# Side-chain replacements in a minibinder against a hydroxyacylglutathione hydrolase family protein

The target was a hydroxyacylglutathione hydrolase family protein from Bacillota, or possibly one domain of it.

Target sequence: MMEINPVKAFSDNYIWVMEEGAEAVIVDPGEAGDVLAYLDKKALNLTAILLTHKHDDHIGGVRKILEKYPETPIFGPVETTDLATQVVKEGDTFNLFGKEVKVFKTAGHTEEHISFLIEDVLFSGDALFSGGCGRVFTGDYQAQYDALQKFNQL

Starting binder sequence: MNFFLLSKLANIIIVGDVPEEDLEEFLEENEYEAVREGEAVVYRFPNGSKLLAYPVKKGKYQVIFRR

The two are predicted to dock like this:
């Protein structure tokens, strides 16, 4: 019932859109224009934005999206507190589409990077990205490994 | 190497970003059939799992991976 669709942005990134019925949730909107056009074309009502981390290519569209949807709840980690209306952390839960979302801290790419699990779907953002230098991580490889091991027990 | 760990999760669909080199290493170590579907390449593996890979700039893929 819930669908996940990639929306291609101008920067040749894809923005993930979760859809159920006429409701939509956007994950990491680095740009606004193409996802706004997508929502209009499909007559979708935006019900939330999810942010995995603070990098501009994952948050850059948020303010422009809010110009059209000013009441949208925004769930994000502490590093996104200037955008997030609901700051969330490891072990927190909330609901989307009447379904429970679980938050996991998946640090490494950034210090406070999080992932979202809804049903059997994990939105991992850049949690798997090792970085260009390989040495810019904060040494949180153990936390990242531990989070993945928790998922393995599901 | 994190992609290898994540690819072993049972009953979890992965939606996110994977470095190009990690995906390439995964594909080198596994048998697959590949078909282009629009802008994605769809990889099908003998165990029935499927990987939709969308190439993006900056040497990474955005993927949907299910077992």
């Amino acid at each position: 019932m819930m669908e996940i669709n990639p929306v291609k942005a101008f920067s040749d990134n894809y923005i993930w859109v979760m859809e159920e019925g006429a409701e939509a949730v956007i994950v990491d909107p680095g740009e606004a224009g193409d996802v706004l056009a997508y929502l209009d074309k499909k007559a979708l009502n935006l019900t939330a934005i999810l942010l995995t981390h603070k990098h501009d290519d994952h948050i850059g569209g948020v303010r422009k999206i809010l110009e059209k949807y000013p009441e949208t709840p925004i769930f994000g980690p502490v590093e996104t507190t200037d955008l997030a209306t609901q700051v969330v952390k490891e072990g927190d839960t909330f609901n989307l589409f009447g379904k429970e979302v679980k938050v996991f801290k998946t640090a490494g790419h950034t210090e406070e990077h999080i992932s979202f699990l809804i049903e059997d779907v994990l939105f991992s953002g850049d949690a798997l990205f090792s970085g260009g230098c390989g040495r810019v991580f904060t040494g949180d490889y153990q936390a990242q490994y531990d989070a993945l091991q928790k998922f393995n027990q599901l | 190497m994190n992609f290898f760990l994540l690819s072993k999760l049972a009953n979890i669909i992965i939606v996110g970003d994977v470095p190009e080199e990690d995906l390439e290493e995964f594909l080198e170590e596994n048998e697959y059939e590949a078909v282009r579907e629009g802008e994605a390449v769809v990889y099908r593996f003998p165990n029935g799992s499927k990987l939709l890979a969308y190439p993006v700039k900056k040497g990474k893929y955005q993927v949907i991976f299910r077992r």

All structures and binding effects described here were predicted by computation, and none was measured in a laboratory.

## Step 1: L9->V

Binder L9, in a loop resting against target L148 and N152, was shortened to valine. The replacement was predicted to strengthen binding, and this design became the running best. V9 kept target N152 and traded L148 for F151, while binder M1 gained contact with target Q144 and L148. The smaller side chain probably let the binder's N-terminal segment settle against this helix.

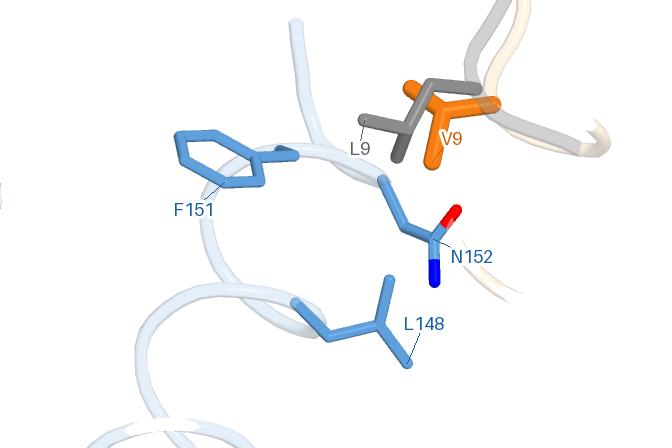
L9->V, with the old side chain in gray, the new one in orange, and target L148, F151 and N152 in blue. Throughout, dashed lines are the polar contacts of just the one model drawn; the text follows the consensus of the predictions, so the two can differ.

## Step 2: E39->M/K60->L

Binder loop residue E39 lay against target K8 and hydrogen-bonded to Y14, and K60 in the binder's fifth strand touched target F129. With both made hydrophobic, the design scored far below the running best. The binder shifted, M39 touched the same partners without the hydrogen bond, and L60 had no lasting contact. Either loss could have contributed.

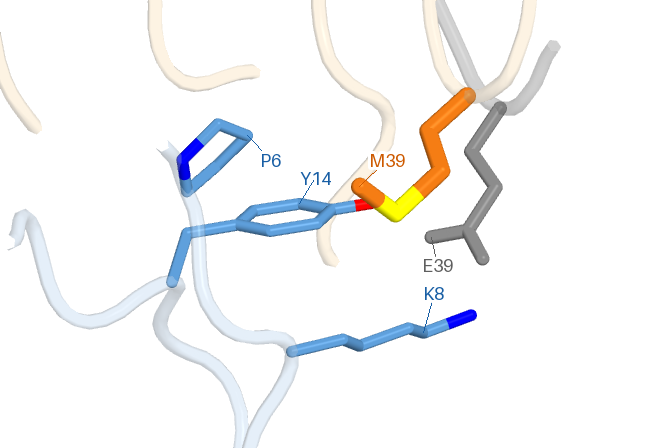
E39->M beside target P6, K8 and Y14.

## Step 3: D17->K

D17, in the binder's first strand, made a backbone hydrogen bond to target G125 and sat near the like-charged D126. Reversing its charge was predicted to be strongly deleterious. K17 formed salt bridges with target D57 and D126 and a hydrogen bond with H58, but the backbone bond disappeared and the binder moved. The new charge pairs apparently could not make up for the original seating.

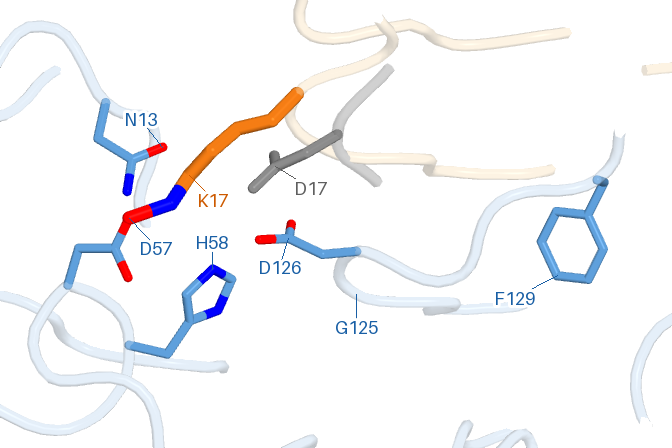
D17->K among target D57, H58, G125 and D126.

## Step 4: I13->D/V18->D

Aspartate replaced both binder I13, which paired with the backbone of target D120 and L122 and leaned on V121, and binder V18, which grazed target L128 and F129. The variant scored far below the running best. It could not be placed reliably on the target, so its contacts were unknown. Added negative charge beside an acid and hydrophobic surface was a plausible cause.

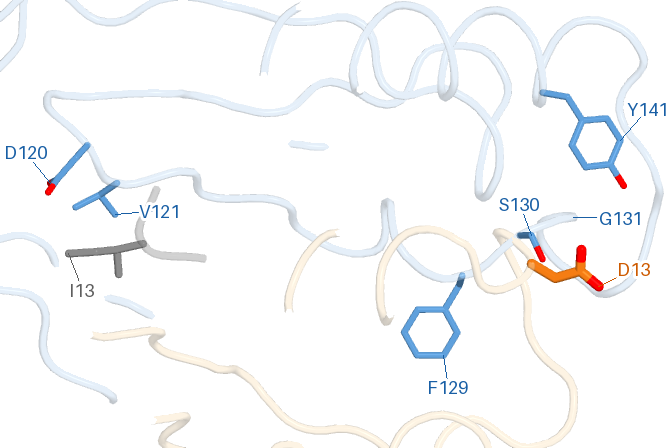
I13->D laid onto the earlier design's pose, with target residues including D120 and V121.

## Step 5: M1->L/P19->E

Binder M1 nestled among target T106, L128, Q144, L148 and F151, while P19 in the binder's first strand covered target L128 and F129. Leucine and glutamate in their places were predicted to weaken binding greatly. In the repositioned complex, L1 reached only target L128, F129 and L148, and E19 found no stable partner. Branched leucine may have fitted poorly where methionine had threaded in, and glutamate was probably ill suited to the nonpolar patch.

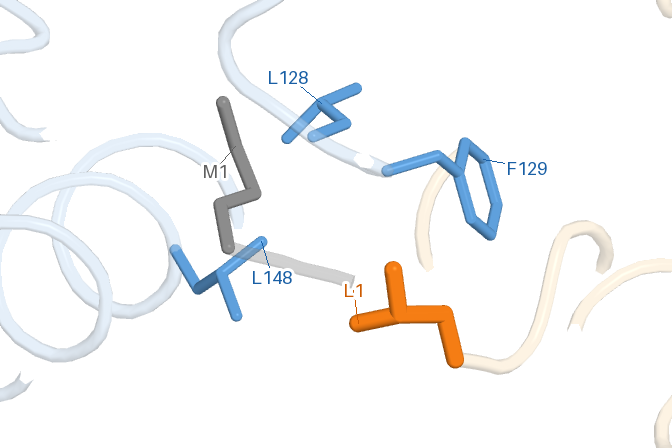
M1->L near target L128, F129 and L148, with the old binder laid onto the new pose.

## Step 6: L5->K/E39->G

This step put lysine at L5, a binder helix residue touching target L148, and removed the binder E39 side chain that engaged target K8 and Y14. The design scored far below the running best. The binder moved, leaving K5 just brushing target N152 and G39 hardly reaching target Y14. Losing the hydrophobic contact, the polar one or both could have been responsible.

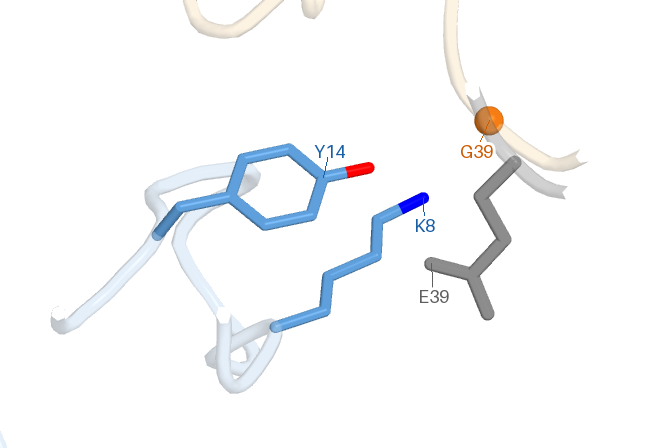
E39->G with target K8 and Y14.

## Step 7: L5->V/D17->M

Binder L5, on target L148, became valine, and binder D17, on target G125 and D126, became methionine. The pair was predicted to be highly deleterious. The binder sat differently, with V5 off the target and M17 only skimming target N13 and D126. As with lysine at position 17, the backbone bond to target G125 was gone, which may have been part of the cost.

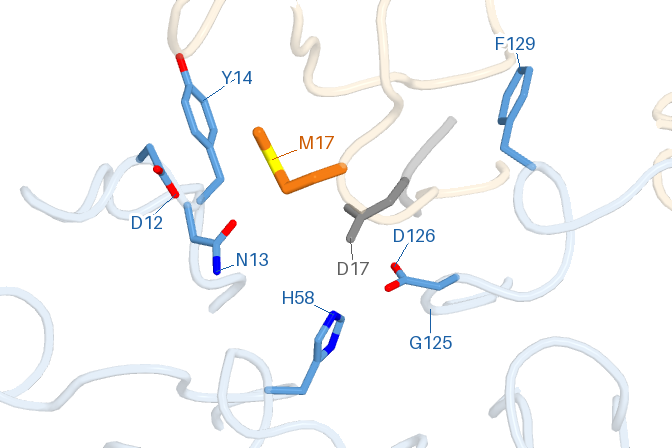
D17->M near target N13, G125, D126 and F129.

## Step 8: V15->H/K60->V

V15, in the binder's first strand, tucked against target I4, W16, V121 and F123 while its backbone paired with L122 and S124. It became histidine, and binder K60, on target F129, became valine. Binding was predicted to weaken sharply. H15 ended up by target G125, D126, L128 and F129, and V60 lost touch with the target. The larger, polar ring probably did not fit the valine's pocket and pushed the strand out of register.

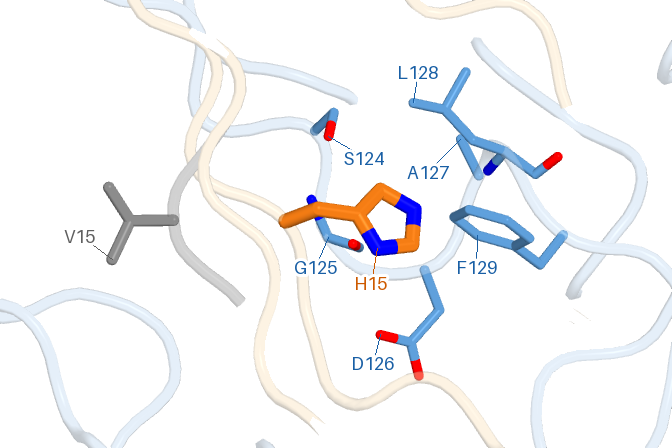
V15->H by target G125, D126, L128 and F129, with the old binder laid onto the new pose.

## Step 9: L6->Y

Binder helix residue L6 sat between target L122, L128 and F151. Tyrosine there scored far below the running best. Y6 made no persistent contact, and binder M1 lost target T106, L128 and its hydrogen bond to Q144. The ring was likely too bulky for this site and dislodged the N-terminus as well.

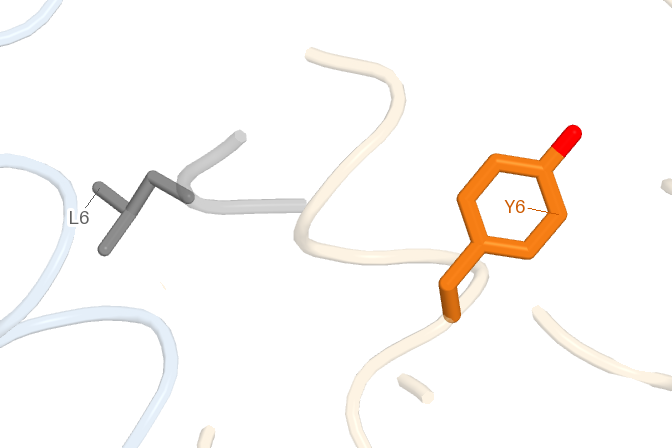
L6->Y, with the old binder laid onto the new pose and no target residue near enough to draw.

## Step 10: N2->S/I13->T

Binder N2, a loop residue that only grazed target L128, became serine, and binder I13, against target D120 and V121, became threonine. The pair was predicted to be beneficial and joined V9 in the running best. S2 remained peripheral. T13 kept the strand pairing and the contact with target V121 and added a hydrogen bond to D120, while the binder M1 backbone gained one to target S130. Threonine, β-branched like isoleucine but polar, seemed to suit this mixed surface, although neither replacement was tested alone.

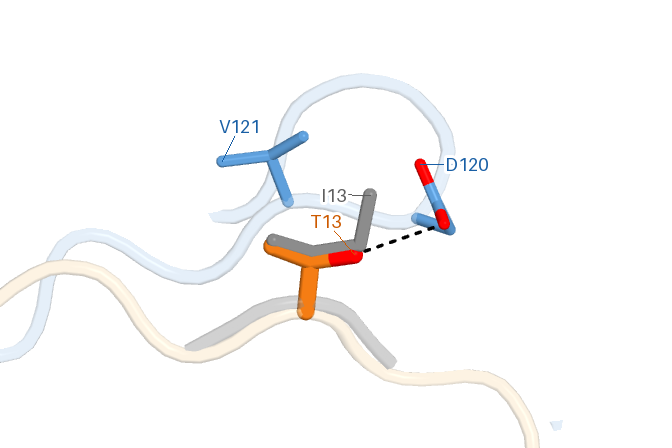
I13->T against target D120 and V121.

## Step 11: P19->S

Serine replaced binder P19, whose ring lay on target L128 and F129. This was predicted to weaken binding. S19 retained only F129, and new polar contacts elsewhere, including a salt bridge from binder K60 to target D126, did not compensate. Proline's nonpolar surface or its rigidity may have mattered more.

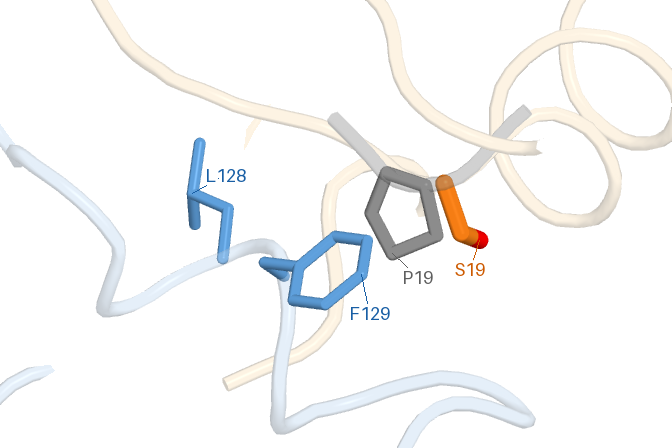
P19->S beside target L128 and F129.

## Step 12: L6->T/Q62->S

Binder L6, now among target L122, L128, L148 and F151, became threonine. Serine replaced Q62 in the binder's fifth strand, which touched target Y14 and W16 and hydrogen-bonded to the Y14 backbone. The design scored below the running best. T6 disengaged, S62 kept only target W16, and the binder shifted so that its F3 met target L148 and N152. Threonine was probably too small and polar for the leucine's site.

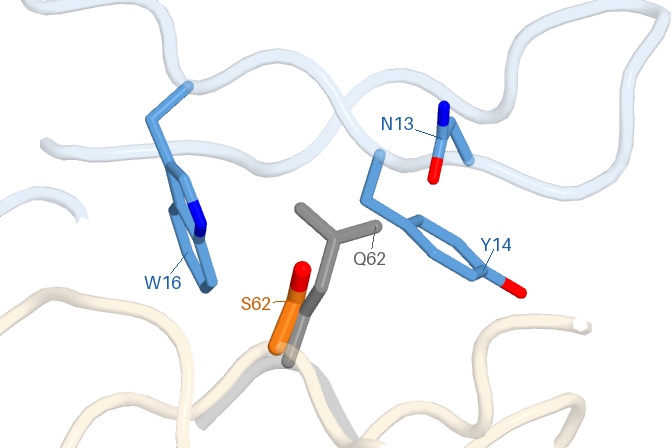
Q62->S with target N13, Y14 and W16.

## Step 13: S2->F/D17->E

Binder S2, scarcely touching target L128, was enlarged to phenylalanine, and binder D17, against target G125, D126 and F129, was lengthened to glutamate. Together they were predicted to be strongly deleterious. F2 took up target A127, L128, Q144 and L148, while binder M1 lost target T106, A127 and L128, suggesting competition for one site. E17 kept its backbone bond but lost target F129, so it too may have contributed.

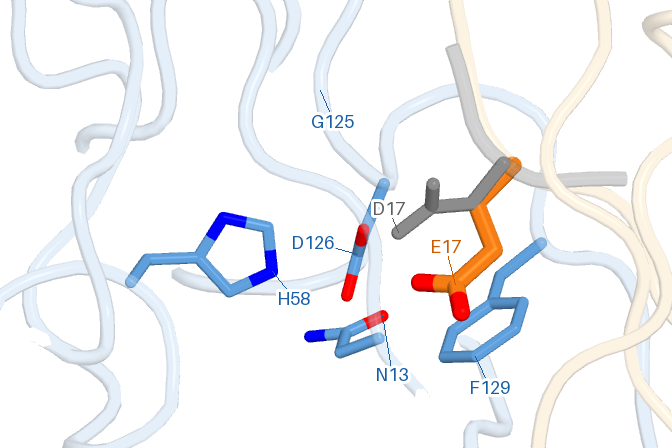
D17->E near target G125, D126 and F129.

## Step 14: P19->S/E39->D

Binder P19, on target L128 and F129, again became serine, and binder E39, salt-bridged to target K8 and hydrogen-bonded to Y14, was shortened to aspartate. The variant scored below the running best. D39 preserved both polar interactions, whereas S19 again lost target L128. Since P19->S alone fared similarly, it could account for the decline.

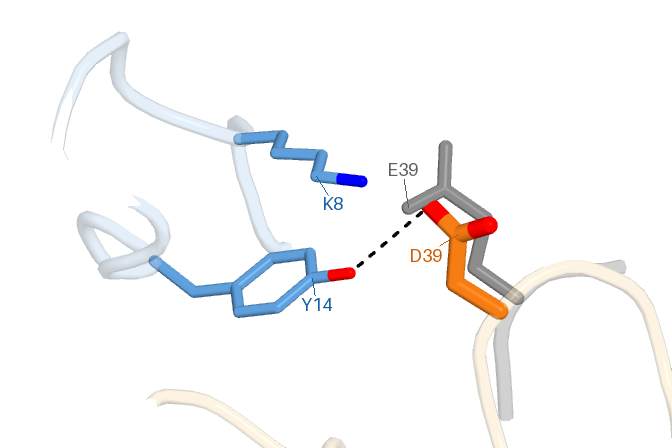
E39->D beside target K8 and Y14.

## Step 15: S2->I/T13->N

Isoleucine replaced binder S2, at the fringe of target L128, and asparagine replaced binder T13, which engaged target D120, V121 and L122. Binding was predicted to weaken greatly. Binder N13 reproduced the threonine's contacts, but I2 moved onto target L128 and Q144, and binder M1 lost target T106, A127 and L128. The resemblance to step 13 pointed to crowding by a large residue at position 2, without clearing the asparagine.

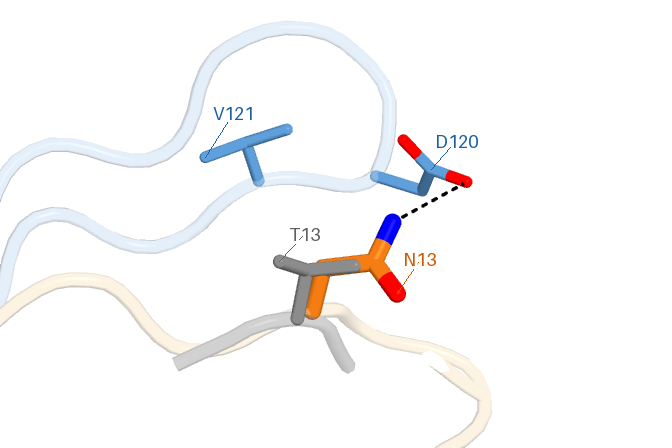
T13->N against target D120 and V121.

## Step 16: Q62->S

Binder Q62, which contacted target Y14 and W16, was now changed to serine on its own. The replacement was predicted to be neutral and was not carried forward. S62 still touched Y14 but lost W16 and the hydrogen bond. Those contacts therefore seemed dispensable, which implicated L6->T in step 12.

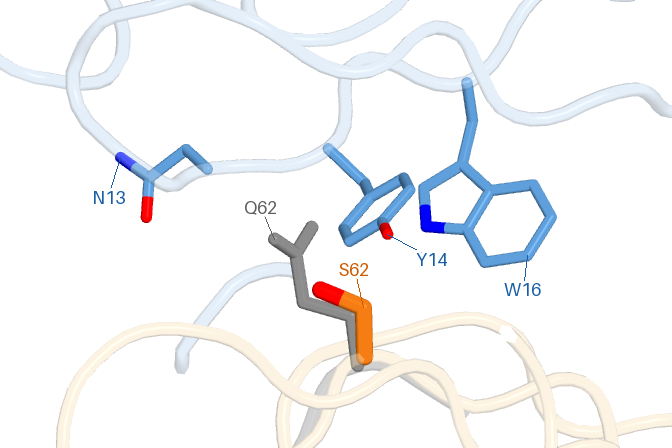
Q62->S near target N13, Y14 and W16.

## Step 17: D17->Q

Glutamine removed the charge of binder D17, which lay against target G125, F129 and the acidic D126. The design scored far below the running best. Q17 kept only the backbone bond to G125, binder T13 lost its side-chain bond to target D120, and binder V15 lost target I4 and V121. Every replacement tried at position 17 was longer than aspartate, so a compact fit may have outweighed charge repulsion.

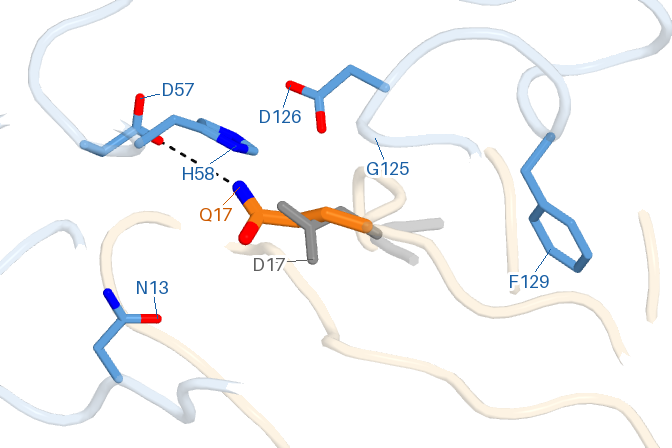
D17->Q among target H58, G125, D126 and F129.

## Step 18: I14->M

I14, in the binder's first strand, made only glancing contact with target L122 and S124. Methionine there was predicted to be highly deleterious. M14 rested on L122, but binder M1 lost target T106, A127 and L128. The local contacts did not explain so large an effect, though isoleucine may have braced the binder's own fold.

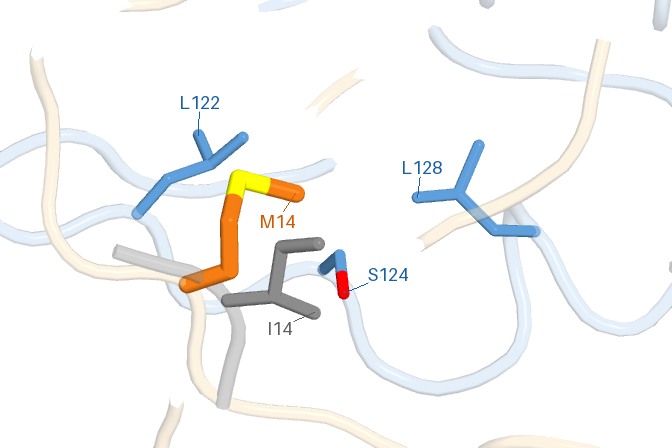
I14->M beside target L122, S124 and L128.

## The final design

The best design overall came from step 10. It carried N2->S/L9->V/I13->T and scored far above the start, with a confidently predicted interface.

Final binder sequence: MSFFLLSKVANITIVGDVPEEDLEEFLEENEYEAVREGEAVVYRFPNGSKLLAYPVKKGKYQVIFRR

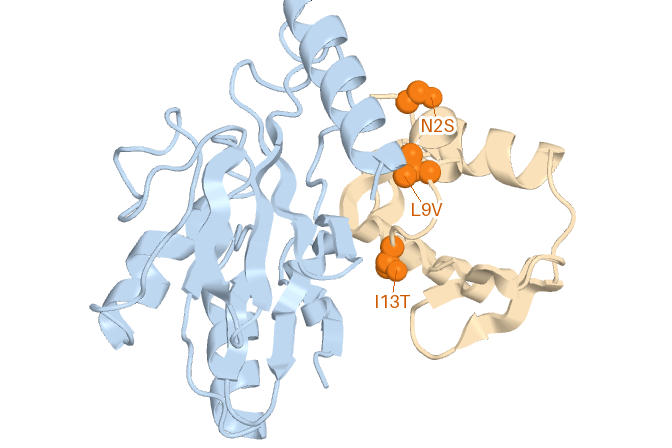
The whole final complex, with the target in pale blue, the binder in pale orange and the side chains that differ from the start as orange spheres.

## What this target wants from a binder

The predictions favored a binder strand whose positions 13, 15 and 17 paired with the target backbone from D120 to G125. Along it, the best design had threonine at 13 beside target D120, isoleucine at 14, valine at 15 in the hydrophobic pocket, compact aspartate at 17 and proline at 19 over target L128 and F129.

They also favored nonaromatic, hydrophobic side chains on the target surface around L128, L148 and F151, supplied by binder M1, L5, L6 and V9, with a small residue at position 2 leaving room for M1. On the other flank, an acid at binder position 39 engaged target K8 and Y14. Binder Y54, V56 and I64, which were never varied, covered target P6, Y14 and W16, and binder position 62 tolerated serine.

The predictions disfavored longer side chains at binder position 17, even those that removed the repulsion with target D126, as well as tyrosine at 6, methionine at 14 and serine at 19. Paired replacements argued less directly against bulk at 2 or 15, threonine at 6, added acids along the first strand and giving up K60. Many of the lower-scoring designs loosened binder M1, and new contacts elsewhere did not make up for disturbing it or the strand.